# Side chains at the interface of a minibinder and a cyclophilin-like protein

The target was a cyclophilin-like domain-containing protein from Staphylococcaceae, possibly just one domain of it.

Target sequence: MNTVKIKVEDTIFTANFFDNPTAIEIENLLPLKLTMKELNNNEKYYNFPQNFSKNPQFIKQINKGDIMLYQDNCLVIFYKDFTTNIQYTPIGKINNVENLGIIDNSSDISVSFII

Starting binder sequence: NPPTNNERMVRRLRGLGFTAARIQKTMKNEVRDNKDYIAQMKTKLSELKESADDYEQKRRMYKRNIRRMKESIKDLKRLIRENRRRVREERRQQ

The predicted pose of the binder on its target:
Amino acid sequence: MNTVKIKVEDTIFTANFFDNPTAIEIENLLPLKLTMKELNNNEKYYNFPQNFSKNPQFIKQINKGDIMLYQDNCLVIFYKDFTTNIQYTPIGKINNVENLGIIDNSSDISVSFII
Amino acid sequence: NPPTNNERMVRRLRGLGFTAARIQKTMKNEVRDNKDYIAQMKTKLSELKESADDYEQKRRMYKRNIRRMKESIKDLKRLIRENRRRVREERRQQ
């Protein structure tokens, strides 16, 4: 597992990226600053221009702070707990989730991923 | 003929009930975001040192990503043009 800093406005989160091939491929592109978009009042997402390797898992329970890949190229940060039948490839998890309320809104957000 | 990633996104948004106008705005925002990503890859390319152990690997990776994002922009512009009819019809219903 590798630690990645995630900065949104003036708030810095730490996240642990998993040691799977997909997470490593994404980590190799960092640092990046992405405009992440809102969907479903529970996620911010960004569509990469490339496909990554994937290993979709039936997660069922999503927890706030989960970082997932949807399909081949869509990076997702979840900021609420919920259940789903959608499969994801696990990428990582944000450690201090109490501060995620700052992204609980309908707006696009600028997210910096820093090694 | 498999769908492009942008075509899959548009289909997903329609399935979620987005209006044609909202999908149009989303695609235009994606064009802007792709251009920002290209700028970041160009910066990474310009800062890459020939003395780095992984110079050629990273150089090829950044150039490939720039090419793919330019192709995605072209694909998005096509989809924006194709969606214009839906936007016009939706506007008529207002």

All structures and binding outcomes here were predicted by computation, and none was measured in an assay.

## Helix 2 and the target's Leu32 to Lys37 stretch

The model suggested that D33T, the first trial, left affinity about where it was. The binder's Asp33 had rested against target Thr35 and formed a salt bridge with target Lys37. Threonine kept the first contact but, being uncharged, gave up the bridge, which therefore seemed dispensable. The starting design remained the running best.

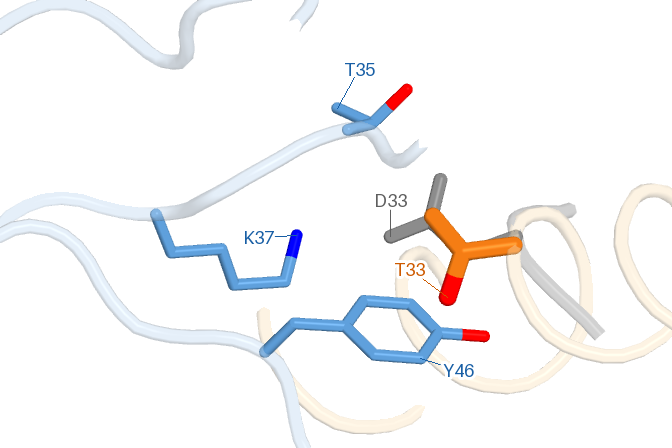
D33T beside target Thr35, Lys37 and Tyr46, with the old side chain gray, the new one orange and target residues blue. In every panel, a dashed line is a polar contact in that particular model; the text goes by what most predictions agree on, which may be fewer bonds.

With Q40I, predicted binding deteriorated sharply, and the mutation was dropped. Binder Gln40 had lain against target Lys33 and hydrogen-bonded to its backbone. Isoleucine still touched Lys33 but could not make that bond, and several helix 1 contacts also vanished. A branched, nonpolar side chain may have fitted poorly beside this polar backbone.

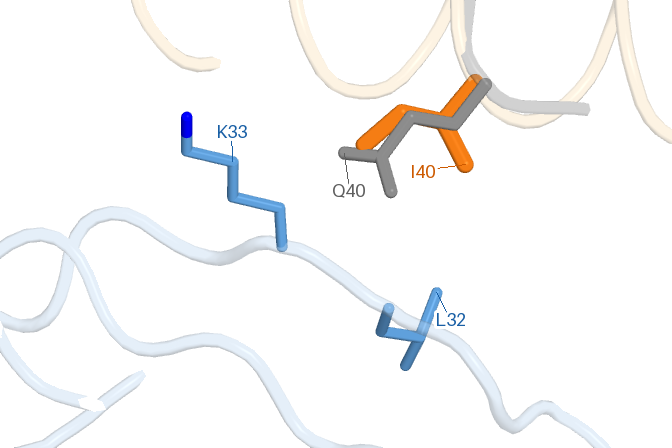
Q40I beside target Leu32 and Lys33.

After N29S, the binder was expected to bind tighter. Its Asn29 had only grazed target Asp108, whereas the shorter serine hydrogen-bonded to target Lys37, which lost its contacts with binder Glu30. Binder Tyr37 also gained a hydrogen bond to target Gln50. The new bonds plausibly outweighed the loss, and this variant became the running best.

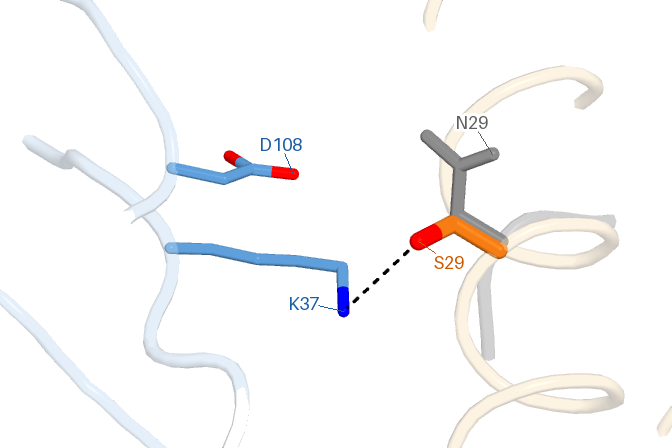
N29S with target Lys37 and Asp108.

The model indicated that Y37V left affinity roughly unchanged, so it was not kept. The ring of binder Tyr37 had nestled against target Leu32, Phe48 and Pro49, while valine hardly reached the target and lost the bond to Gln50. New contacts, from binder Arg12 to target Glu43 and binder Met41 to target Leu32, may have compensated.

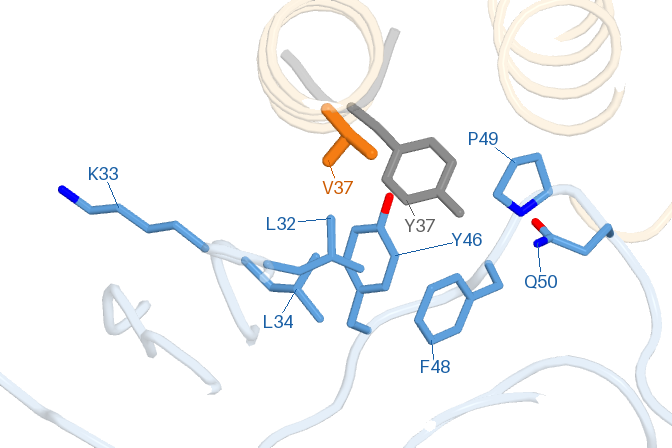
Y37V among target residues including Leu32, Phe48, Pro49 and Gln50.

## The target backbone around Pro31

For Q40R with M61S, predicted binding fell far below that of the running best. Binder Gln40 had bonded to the target's Lys33 backbone, while binder Met61, on helix 3, had merely brushed target Asn28. The variant could not be placed reliably on the target, so no contacts explained the result and neither mutation could be blamed alone.

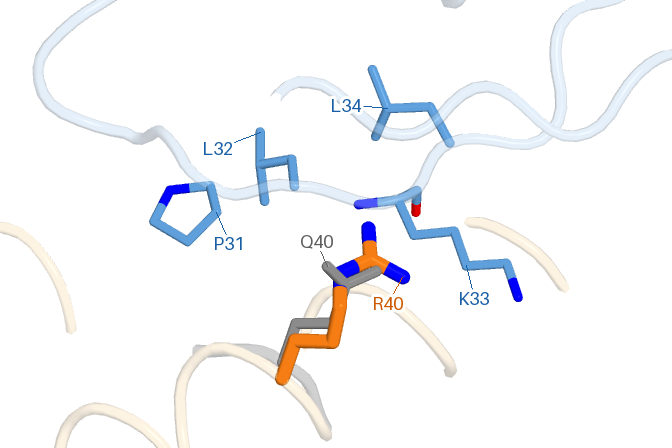
Q40R near target Pro31 to Leu34, with the variant laid onto the earlier design's pose.

After K44L, the binder was predicted to bind much more loosely. Its Lys44, on helix 2, had hydrogen-bonded to the backbone of target Leu29 and Pro31. Lysine's flexible chain and ammonium tip suit backbone carbonyl oxygens, whereas leucine offered no donor and scarcely met Pro31. Losing those bonds was the likely cost.

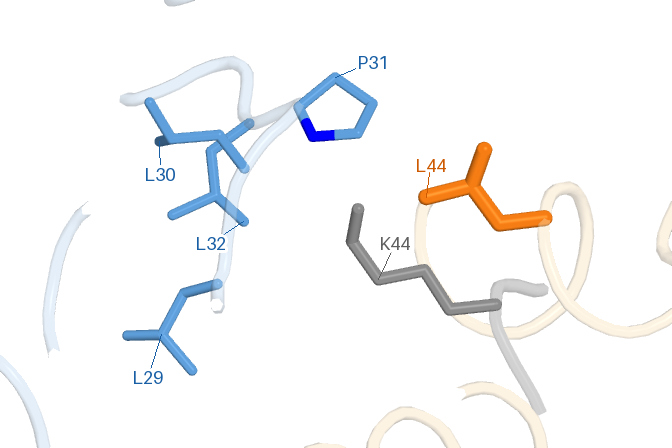
K44L beside target Leu29 to Leu32.

The model suggested that Q40Y with K44N left affinity far lower than before. Binder Tyr40 spread over target Pro31, Leu32 and Lys33 without a hydrogen bond, and binder Asn44 seemed too short to replace lysine's bonds. Helix 1 gained contacts while binder Tyr37 lost some. The two mutations' effects could not be separated, and the N29S design stayed the running best.

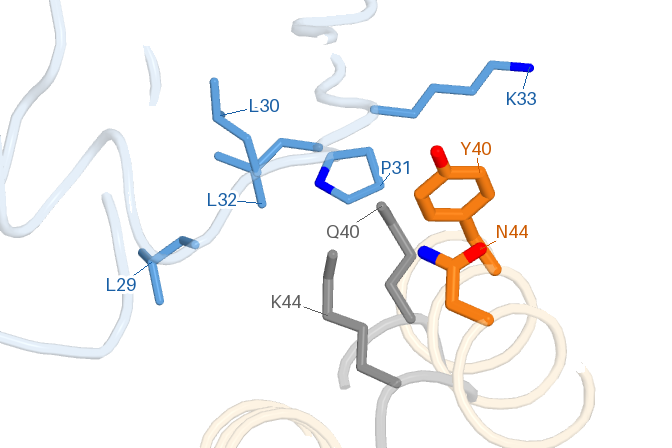
Q40Y and K44N along target Leu29 to Lys33.

## Target Lys37, Leu39 and the Pro31 loop

With L16V and E30M together, predicted binding improved, and both were carried forward. On binder helix 1, Leu16 had leaned on target Leu39, which the smaller valine only skimmed. On helix 2, Glu30 had hydrogen-bonded to target Asn47, while methionine settled against target Lys37, whose long carbon chain can suit a nonpolar neighbor. Binder Arg68 also reached target Pro49. Neither mutation was tested alone, so the credit belonged to the pair.

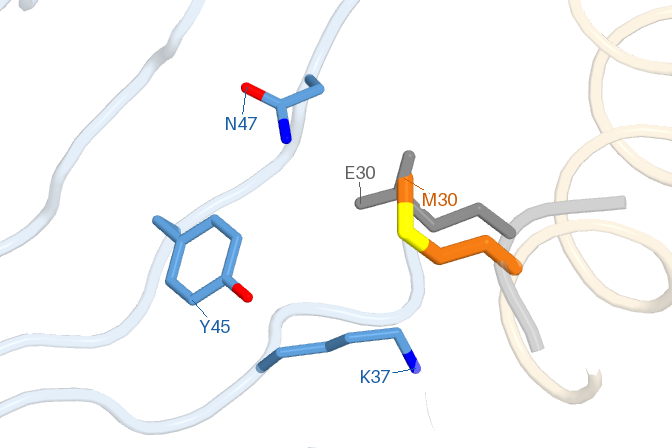
E30M with target Lys37, Tyr45 and Asn47.

After K44R, the binder was expected to bind more loosely, so lysine stayed. Arginine preserved the charge, lay against target Pro31 and bonded to its backbone, but lost the bond to target Leu29. Charge alone apparently did not suffice, and lysine's compact tip may have fitted the two backbone sites better than a broad, flat guanidinium group.

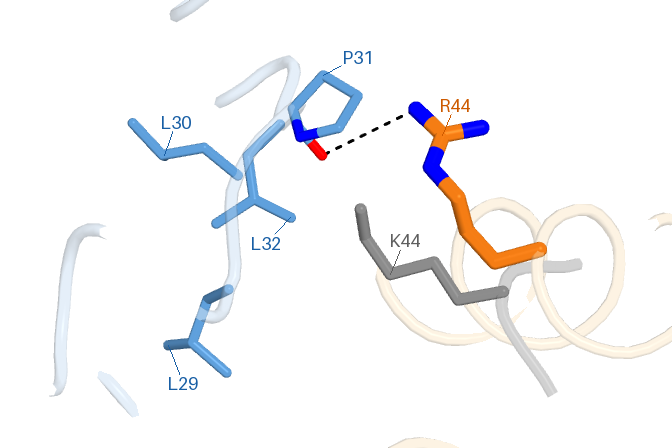
K44R beside target Leu29 to Leu32.

## The target loop at Pro49 and Gln50

The model suggested that M69G left affinity higher than before, and it joined the running best. Binder Met69, on helix 3, had pressed against target Pro49, which glycine hardly touched. Binder Tyr37 and Asn65 gained contacts with target Gln50, and binder Met30 moved from target Lys37 to Asn47. Glycine usually destabilizes a helix, but removing bulk may have let the binder settle better against this loop.

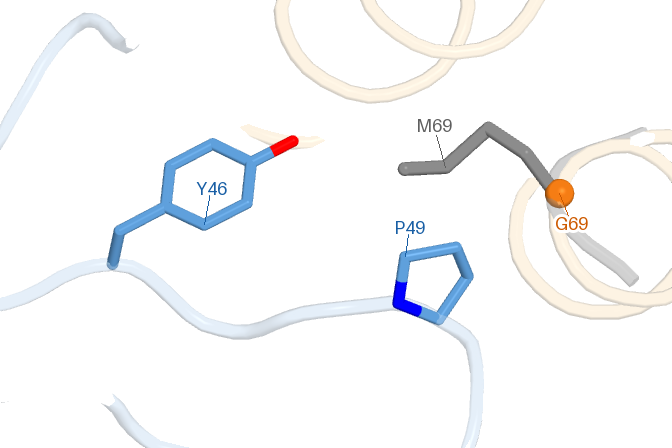
M69G near target Tyr46 and Pro49.

With Y37H, predicted binding held about level, and tyrosine was retained. Histidine's smaller ring still met target Phe48 and Pro49 but gave up Leu32 and Gln50. Like valine earlier, it suggested that this position mattered less than tyrosine's broad contacts implied.

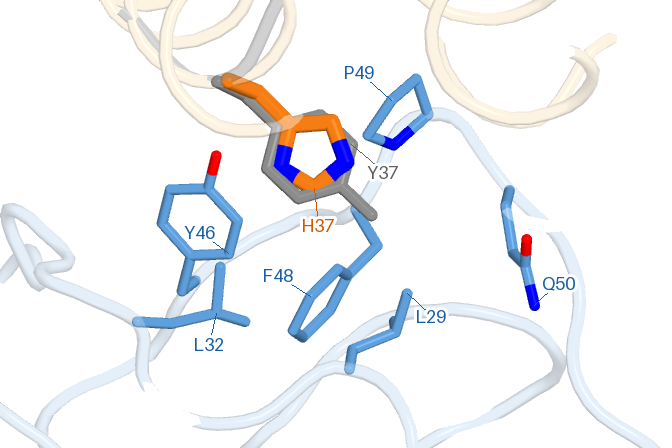
Y37H among target residues including Leu32, Phe48, Pro49 and Gln50.

After R68K, the binder was predicted to bind much as before, and the running best stood. On helix 3, lysine lay along target Pro49 and Gln50 just as arginine had, consistent with an exchange between two long, positive side chains.

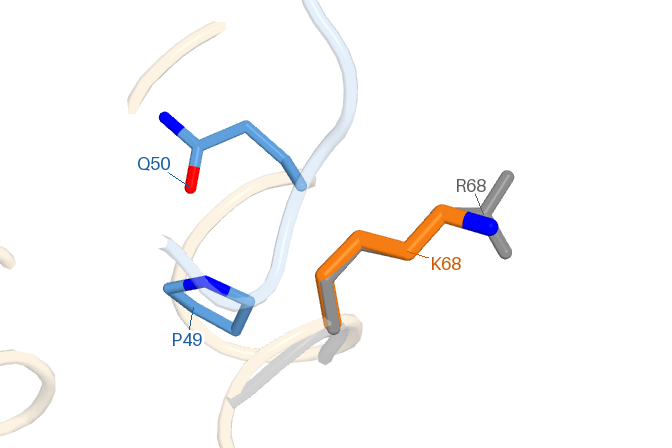
R68K beside target Pro49 and Gln50.

## Contacts from the binder's loop and helices 1 to 3

The model indicated that F18I left affinity about where it was, so it was not adopted. Phe18, in a binder loop, had touched target Leu39, whereas isoleucine made no lasting contact with the target. That nonpolar contact seemed to contribute little.

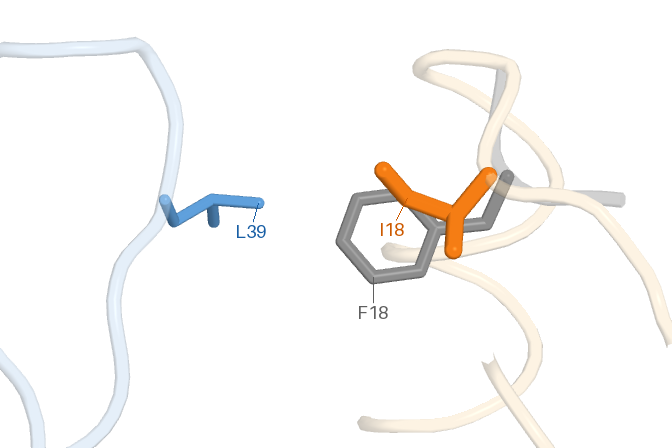
F18I near target Leu39.

For R8Y with N65S, predicted binding persisted essentially unchanged, and neither was kept. On binder helix 1, tyrosine lost Arg8's salt bridge to target Asp72 and found no stable partner. On helix 3, serine made less contact with target Gln50 than Asn65 had but still hydrogen-bonded to it. The salt bridge appeared dispensable, at least in this pairing.

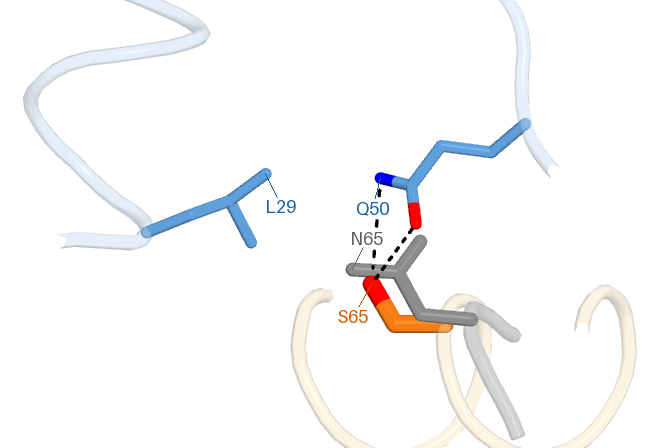
N65S with target Leu29 and Gln50.

After S29K and R68L, the binder was expected to bind about as before, leaving the running best in place. Binder Lys29 traded serine's hydrogen bond to target Lys37 for a salt bridge with target Asp108, perhaps an even exchange. Binder Leu68 preserved arginine's contacts with target Pro49 and Gln50, which evidently needed no charge.

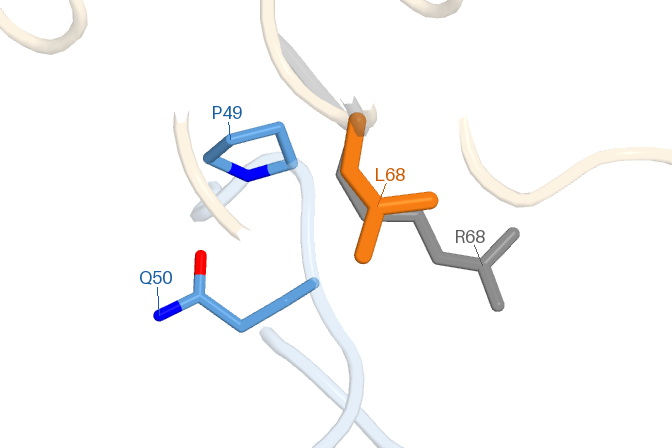
R68L beside target Pro49 and Gln50.

The model suggested that R68Q made little difference to affinity, and arginine stayed. Glutamine retained the contact with target Gln50 but not Pro49, again pointing to a tolerant position.

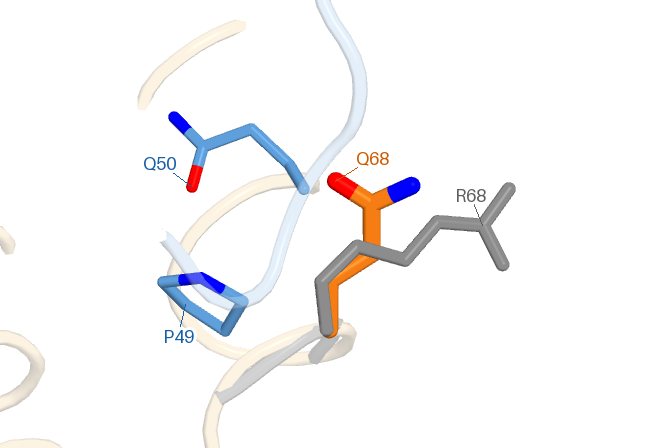
R68Q beside target Pro49 and Gln50.

With Q40D, predicted binding stayed close to that of the running best, which kept glutamine. Aspartate lost the bond to the target's Lys33 backbone and only brushed Pro31 and Leu32, while binder Lys44 lost its bond to target Leu29. Neither bond was therefore essential by itself. The Q40I penalty may have owed more to shape or nonpolar character, and the missing Leu29 bond could not fully explain K44R.

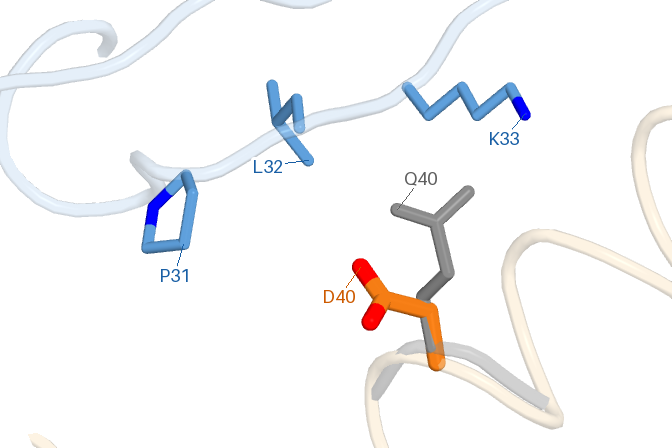
Q40D beside target Pro31, Leu32 and Lys33.

## The whole interface

The overall best design carried L16V, N29S, E30M and M69G, and was predicted to bind far better than the start.

Final binder sequence: NPPTNNERMVRRLRGVGFTAARIQKTMKSMVRDNKDYIAQMKTKLSELKESADDYEQKRRMYKRNIRRGKESIKDLKRLIRENRRRVREERRQQ

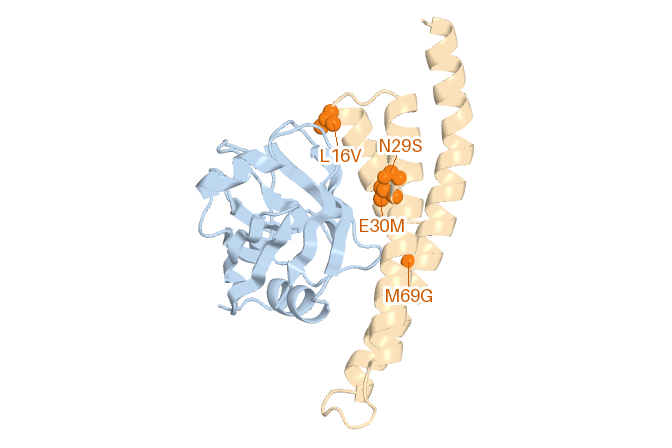
The final complex, with the target pale blue, the binder pale orange and side chains that differ from the start as orange spheres.

The predictions were most demanding where helix 2 met the target backbone from Leu29 to Lys33. They favored lysine at binder position 44, over arginine and especially leucine, and a modestly sized polar residue, glutamine or aspartate, at 40. They argued against isoleucine at 40, and against the pairs Q40R with M61S and Q40Y with K44N.

Elsewhere on the binder, they favored serine over asparagine at 29 facing target Lys37, Val16 and Met30 as a pair, and glycine over bulky methionine at 69 beside target Pro49. Binder positions 8, 18, 33, 37, 65 and 68 touched the target but tolerated the replacements tried. Overall, the predictions favored a polar fit around the target's Pro31 and room beside its Pro49.